# A minibinder against a Nitrososphaerota ferredoxin

The target was a non-heme iron oxygenase ferredoxin subunit from Nitrososphaerota: MGKIFAGSASDFPEGSINQVTLDGRDIAIVNINGKYYAVDDTCTHAGASLAEGKIDGDNLVCGWHGAEFDCTTGKLAKFPAPIRDLTPYTIHEEDGNIYVEVL

The starting design was a 74-residue minibinder: QSPKPLIIRVKSEKVAKLFVEKYKDLYNLEIRKDEDGDWYVWVYDEKLYDKDGKYRRELSKELHKYLKKLEEEN

The predicted pose of the binder on its target:
Amino acid sequence: MGKIFAGSASDFPEGSINQVTLDGRDIAIVNINGKYYAVDDTCTHAGASLAEGKIDGDNLVCGWHGAEFDCTTGKLAKFPAPIRDLTPYTIHEEDGNIYVEVL
Amino acid sequence: QSPKPLIIRVKSEKVAKLFVEKYKDLYNLEIRKDEDGDWYVWVYDEKLYDKDGKYRRELSKELHKYLKKLEEEN
Repeated sequence: MGKIFAGSASDFPEGSINQVTLDGRDIAIVNINGKYYAVDDTCTHAGASLAEGKIDGDNLVCGWHGAEFDCTTGKLAKFPAPIRDLTPYTIHEEDGNIYVEVL
Repeated sequence: QSPKPLIIRVKSEKVAKLFVEKYKDLYNLEIRKDEDGDWYVWVYDEKLYDKDGKYRRELSKELHKYLKKLEEEN
């Protein structure tokens, strides 16, 4: 189990969704009210980047077709058909830096 | 073993109808409203999928671009 440096906290300002690629995985880093969350960046519906979408409350809203995922758990929050949940990742903030646990 | 529909969330019933009018000769489309009152267009056609059963990204992107245009205009 290892954590990977994702960037400086200043790279992930409040209200942002930013894609990073860590250990060959595209991960969306989300900052909601100063708290950081990480989930798969690839929407499980049609493969859009979730970082190109928007935040609505605790949900990531896919910019292409509007599927919503809870960024705190990765679970599908709203879509009229069952599509796979995202994988969530644990975030660590240390000394102004953001790290992601990739298992 | 039919492929799943491509499901597109749209801003309104008006946008859903315009989207369907544009593509009715190319795809089988249904307009649906969910229990929260949100509108969707369900698009069915085997041409939406590649040989591995994944959505063809270029077609999905094209549909998304047209949807964005409709929503900006309506």

The site consisted mostly of target loops. The binder's first strand made backbone hydrogen bonds to target H45 and H65, and from it binder R9 reached target E68. Binder D34, D36 and D38 gathered around target K78, while binder I7, Y40 and W42 lay against target P80. The second helix of the binder covered target W64, and the loop before it met target H45 and A46.

All structures and binding changes here were computed, not measured, and reflect how a predictive model rated each variant's interface. Each trial made one or more swaps in the best design so far, called the template.

## The strands and the surface around target P80

Trial 1, Y40→W + K65→E, gave a predicted gain. On the binder's third strand, Y40 had touched only target P80, whereas tryptophan spread across K78, F79 and P80. A broad indole suits a surface formed by proline, phenylalanine and the hydrocarbon stem of lysine. Binder position 65 had no lasting target contact before or after, so W40 was the likelier cause, although the trial did not separate the two. Both swaps entered the template.

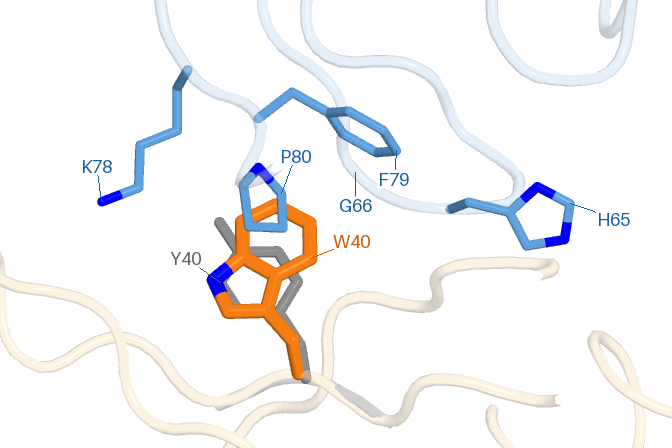
Binder Y40→W beside target K78, F79 and P80, with the old side chain gray, the new one orange and target residues blue. The close-ups each come from a single predicted structure, whose polar contacts are dashed; the text goes by what most predictions agree on, which may be fewer bonds.

Trial 2, L6→N + I8→N + Y55→W, underperformed badly in silico. In the template, binder L6 had rested against target H45 and H65, binder I8 against H65, and binder Y55 against H45 and A46. The variant could not be placed reliably on the target. Two asparagines plausibly removed nonpolar cover from the histidines and favored the strand conformation less, but the bulkier tryptophan could also have contributed.

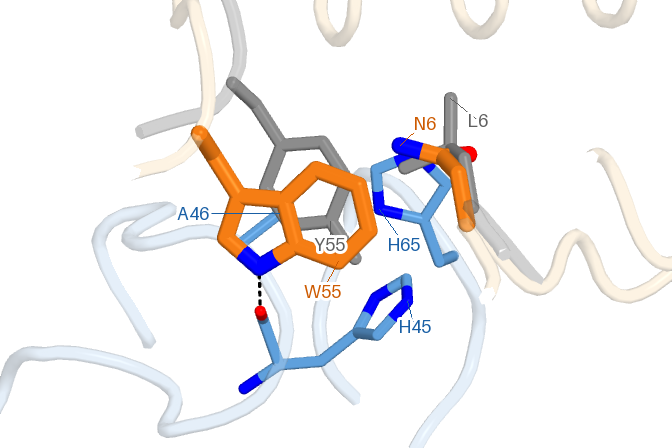
Binder Y55→W and L6→N with target H45, A46 and H65.

In trial 3, I7→V + H64→F, the modelled interaction got weaker. Binder V7 kept the backbone hydrogen bond to target H45 and still met F79 and P80. Binder F64 lay against target W64, as histidine had, and also reached G63. Elsewhere, binder W42 gained contact with target A81, and binder R9 came near the similarly charged target K78. That repulsion, or the looser fit of valine, may have mattered, but the contacts gave no clear explanation.

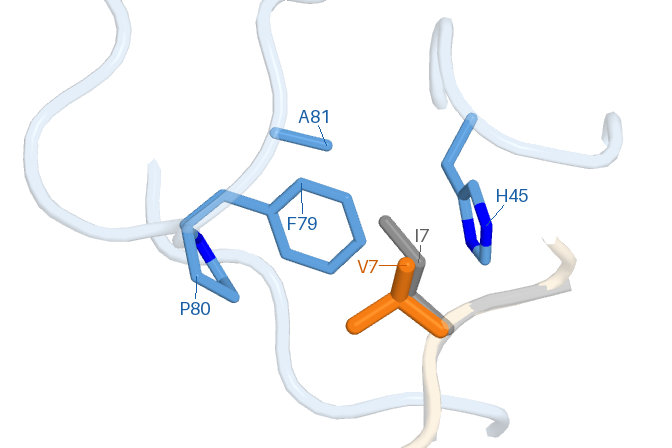
Binder I7→V among target H45, F79, P80 and A81.

## The helix over target W64 and the neighboring strands

Trial 4, R57→Y + E58→D, was predicted to stabilize the complex. Binder position 57, in the second helix, leaned on target W64 both as arginine and as tyrosine, while position 58 formed no persistent contact in either form. An aromatic ring may have been a better partner for the indole than a flexible, charged chain, though the unchanged contacts left this uncertain. Both swaps were carried forward.

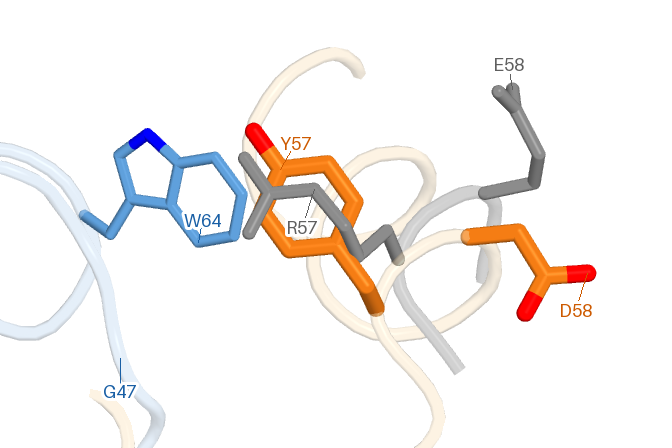
Binder R57→Y + E58→D with target G47 and W64.

Trial 5, I7→N + D34→Y + W40→A, produced a large predicted loss. Binder I7 and W40 had together covered target F79 and P80, and binder D34 had formed a salt bridge with target K78. No dependable bound arrangement emerged for the variant. The swaps removed nonpolar bulk and a negative charge at once, so the damage could not be assigned to any one of them.

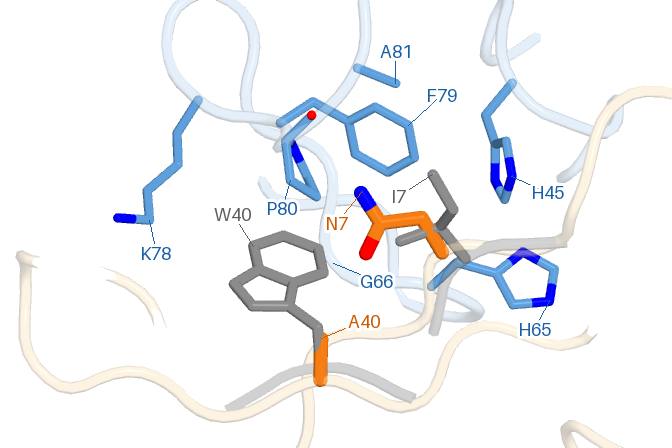
Binder I7→N and W40→A, superimposed on the template's pose, near target H45, K78, F79 and P80.

Trial 6, I8→V + K61→L + H64→N, was expected to reduce affinity. Binder V8 still touched target H65. On the helix, however, binder L61 only grazed target W64, where lysine had lain against the ring. Binder N64 stayed on W64 but lacked the histidine's hydrogen bond to the backbone of target G63. Thinner coverage of this target loop was a reasonable reading, since lysine offers an indole both a long hydrocarbon chain and a positive charge.

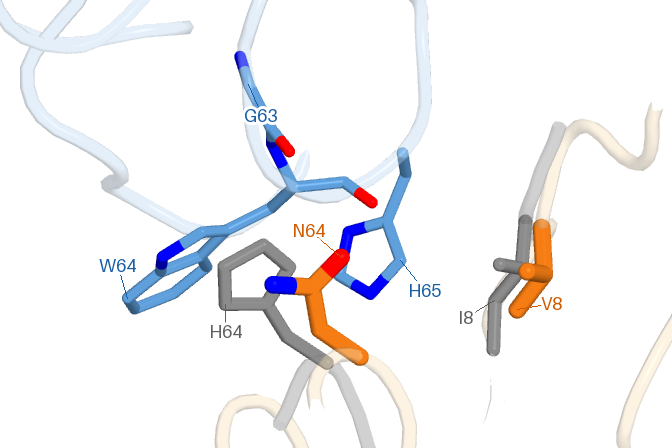
Binder H64→N and I8→V with target G63, W64 and H65.

## The target loop from K78 to A81

The lone swap of trial 7, D38→N, was predicted to destabilize the complex. Binder D38, on the third strand, had nestled against target K78 and formed a salt bridge with it. Asparagine, nearly the same size but neutral, hardly reached the lysine. Binder D34 also lost its salt bridge to K78, and binder W40 its contact with that residue. The charge at position 38 thus appeared to hold the target lysine where its other partners could engage it.

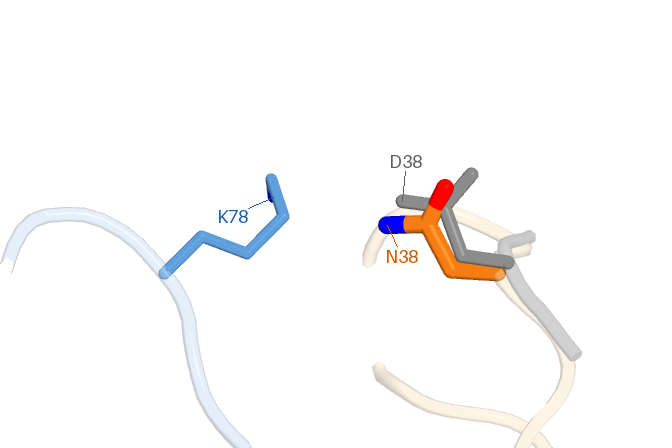
Binder D38→N next to target K78.

With I7→V + W40→Y in trial 8, the modelled interaction became much weaker. Binder V7 retained the contacts of isoleucine and added target A81. Binder Y40 covered target F79 and P80 but fell short of K78. Binder D38 also lost its close packing against K78, while binder R9 again approached that positive charge. The result agreed with trial 1 in suggesting a preference for tryptophan, although valine may have shared the blame.

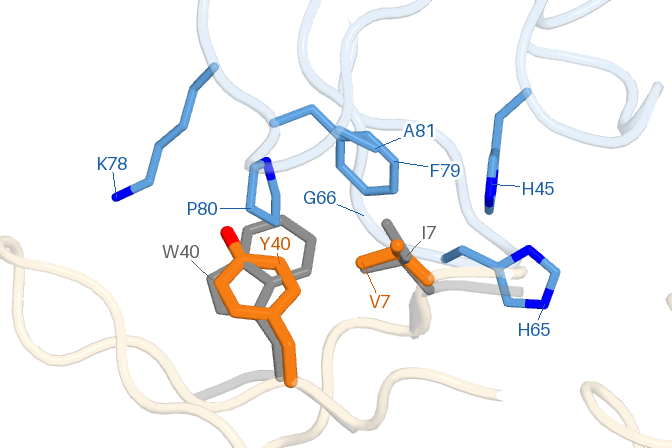
Binder I7→V + W40→Y with target H45, K78, F79, P80 and A81.

## Around target H45 and H65

Trial 9, L6→A, underperformed the template in silico. Binder L6 had spanned target H45 and H65, and alanine merely brushed them. The surroundings rearranged as well: binder Y55 left target H45 for W64 and H65, hydrogen-bonding to the latter, while binder S60 and K61 came away from target W64. Leucine's bulk seemed to help seat the neighboring loop and helix, and the new tyrosine contacts evidently did not make up for its removal.

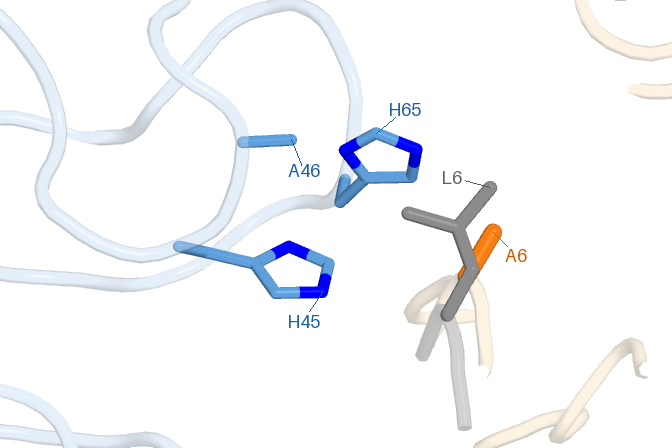
Binder L6→A beside target H45, A46 and H65.

Trial 10, E35→K + S60→D, brought a predicted loss. Binder D60 kept serine's contact with target W64 and added a hydrogen bond to H65, and binder W40 reached target G66. Against this, binder L6 and Y55 withdrew from target H45, binder D38 packed less closely against target K78, and binder R9 drew near that lysine. Binder position 35 had no stable contact in either form, but reversing a charge between D34 and D36 could have made this acidic stretch less attractive to K78.

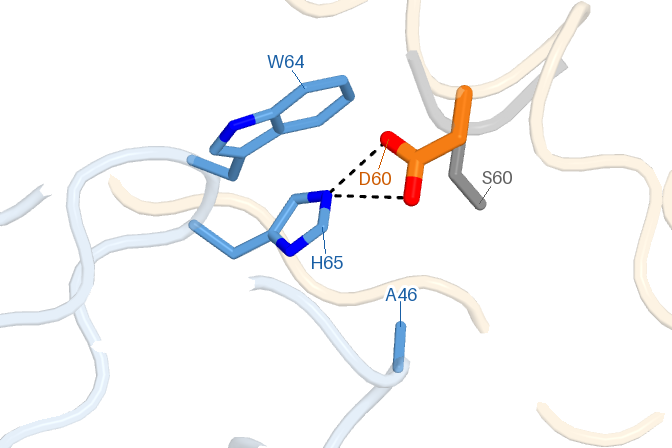
Binder S60→D with target A46, W64 and H65.

Trial 11, I7→V + R9→K + V20→A, was expected to reduce affinity sharply. Binder K9 preserved the backbone pairing with target H65 and still touched G66, but it lost arginine's hydrogen bond to the G66 backbone and its salt bridge with E68. Binder W40 also slipped off target K78. Binder V7 kept the same partners, and position 20, in the first helix, had none of note. Lysine's single amino group probably could not replace a guanidinium that bonded to two partners, though the other swaps remained possible contributors.

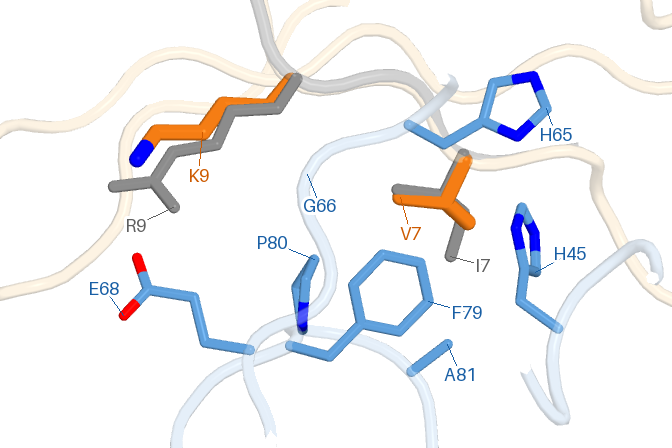
Binder I7→V and R9→K with target H65, G66, E68, F79 and P80.

Trial 12, D45→G + S60→D + E72→K, outperformed the template in silico. Binder D60 traded serine's contact with target W64 for a hydrogen bond to H65, a natural pairing of carboxylate and imidazole. Binder L6 and Y55 lost target H45, and Y55 also lost A46. Binder positions 45 and 72 made no sustained target contact, so any effect of theirs was presumably indirect. Because S60→D had also appeared in trial 10, its companions probably decided the difference, and the hydrogen bond alone could not explain the gain. All three swaps joined the template.

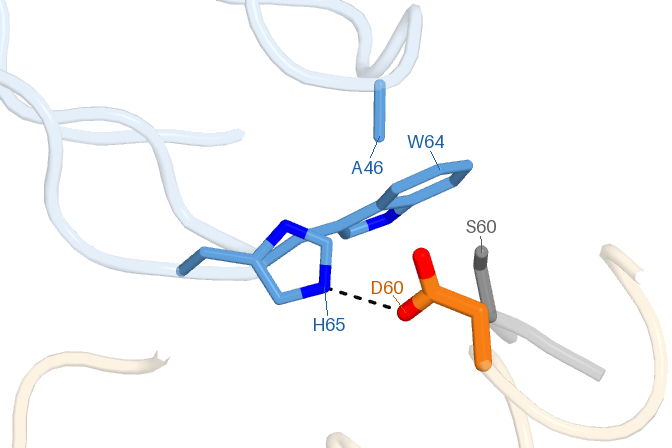
Binder S60→D facing target A46, W64 and H65.

Trial 13, L6→H + H64→K, was predicted to destabilize the complex severely. Binder L6 had been in contact with target H65, and binder H64 with target W64. The variant's position on the target was too uncertain for new contacts to be read. A need for nonpolar bulk at position 6 would fit the asparagine, alanine and histidine variants alike, but the lysine's share was unknown.

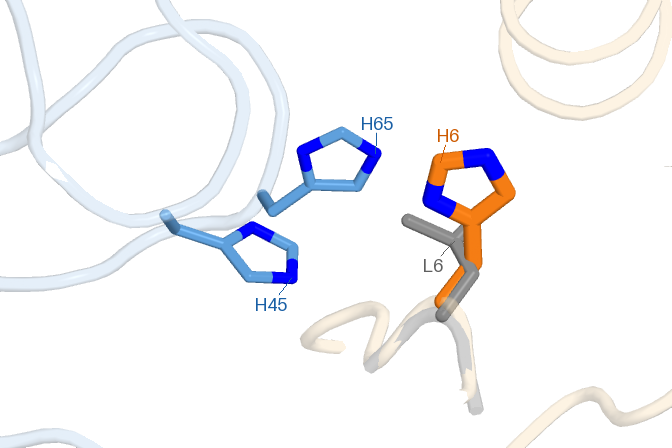
Binder L6→H near target H45 and H65.

## Target E68, K78 and A46

In trial 14, R9→H alone caused a large predicted loss. Binder H9 kept only the backbone pairing with target H65, giving up both interactions with G66 and the salt bridge with E68. Binder W40 lost target K78 too. Renewed contacts of binder L6, Y55 and D60 with target H45, A46 and W64, respectively, did not compensate. Together with the lysine variant, this suggested that the site called for arginine's combination of reach, charge and hydrogen-bond donors.

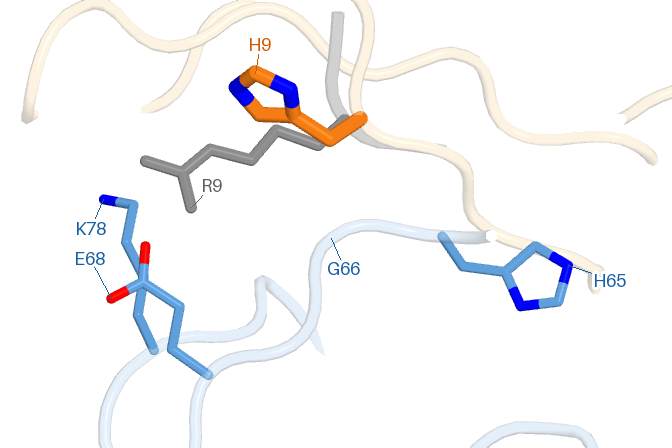
Binder R9→H with target H65, G66, E68 and K78.

Trial 15, D36→H, made the modelled interaction far weaker. From a binder loop, D36 had lain against target K78 and paired with its charge. With histidine there, no trustworthy placement of the binder was obtained. A larger, mostly neutral ring presumably could not stand in for the carboxylate, even with the two neighboring aspartates still present.

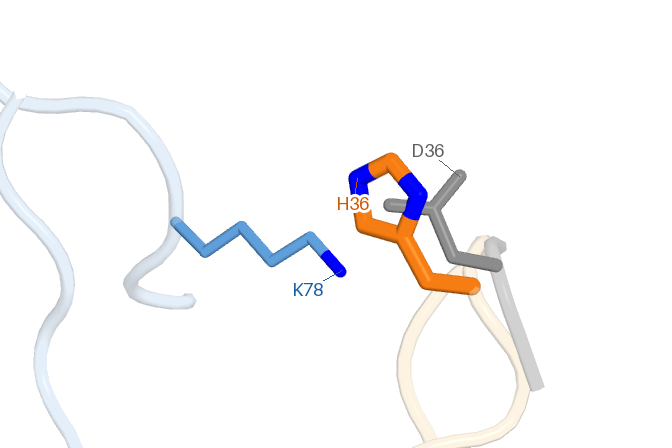
Binder D36→H beside target K78.

Trial 16, Y55→P, was expected to enhance affinity. By this stage binder Y55 only skimmed target A46, whereas proline settled against it. Binder D60 and K61 gained contact with target W64, although binder I8 lost target H65. Proline's compact ring suits a small nonpolar partner, and its restricted backbone may have steadied the loop leading into the second helix. The swap was kept.

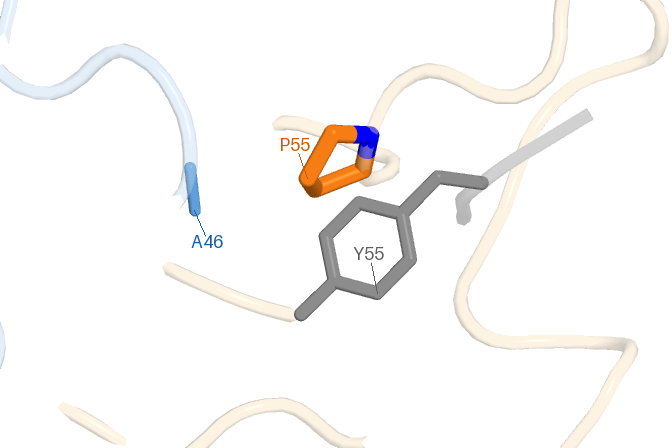
Binder Y55→P next to target A46.

## The interface as a whole

The best design came from trial 16 and far outperformed the starting binder in silico, with a confidently predicted interface. It carried Y40→W + D45→G + Y55→P + R57→Y + E58→D + S60→D + K65→E + E72→K.

Its sequence was: QSPKPLIIRVKSEKVAKLFVEKYKDLYNLEIRKDEDGDWWVWVYGEKLYDKDGKPRYDLDKELHEYLKKLEKEN

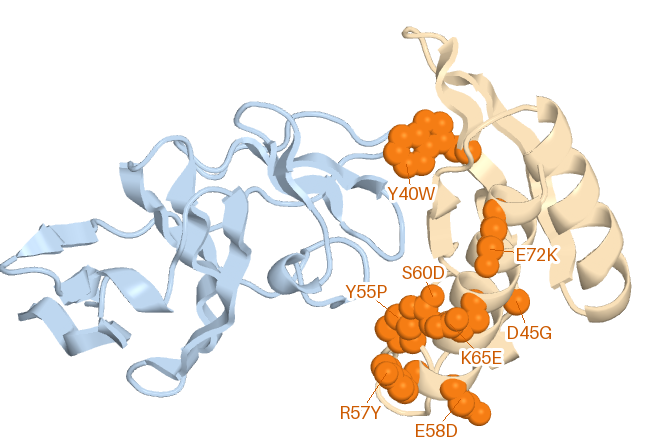
The final complex, with the target pale blue, the binder pale orange and side chains that differ from the start as orange spheres.

The predictions favored a first strand hydrogen-bonded to target H45 and H65, with arginine at binder position 9 to engage target G66 and E68. They also favored aspartates at binder positions 34, 36 and 38 around target K78. Single swaps supported R9 and D36 most strongly, and D38 as well. Leucine at binder position 6 was preferred to alanine, although it was no longer among the final contacts, and proline at 55 was preferred to tyrosine beside target A46.

On the less direct evidence of combined swaps, the predictions favored binder I7 and W40 over target F79 and P80, alongside the unchanged W42. Target W64 was best covered by binder Y57, D60, K61 and H64, with D60 also bonding to target H65. The changes to avoid, by these predictions, were neutralizing the acids around target K78, replacing binder R9 with a shorter side chain, and making the binder's nonpolar strand contacts smaller or more polar.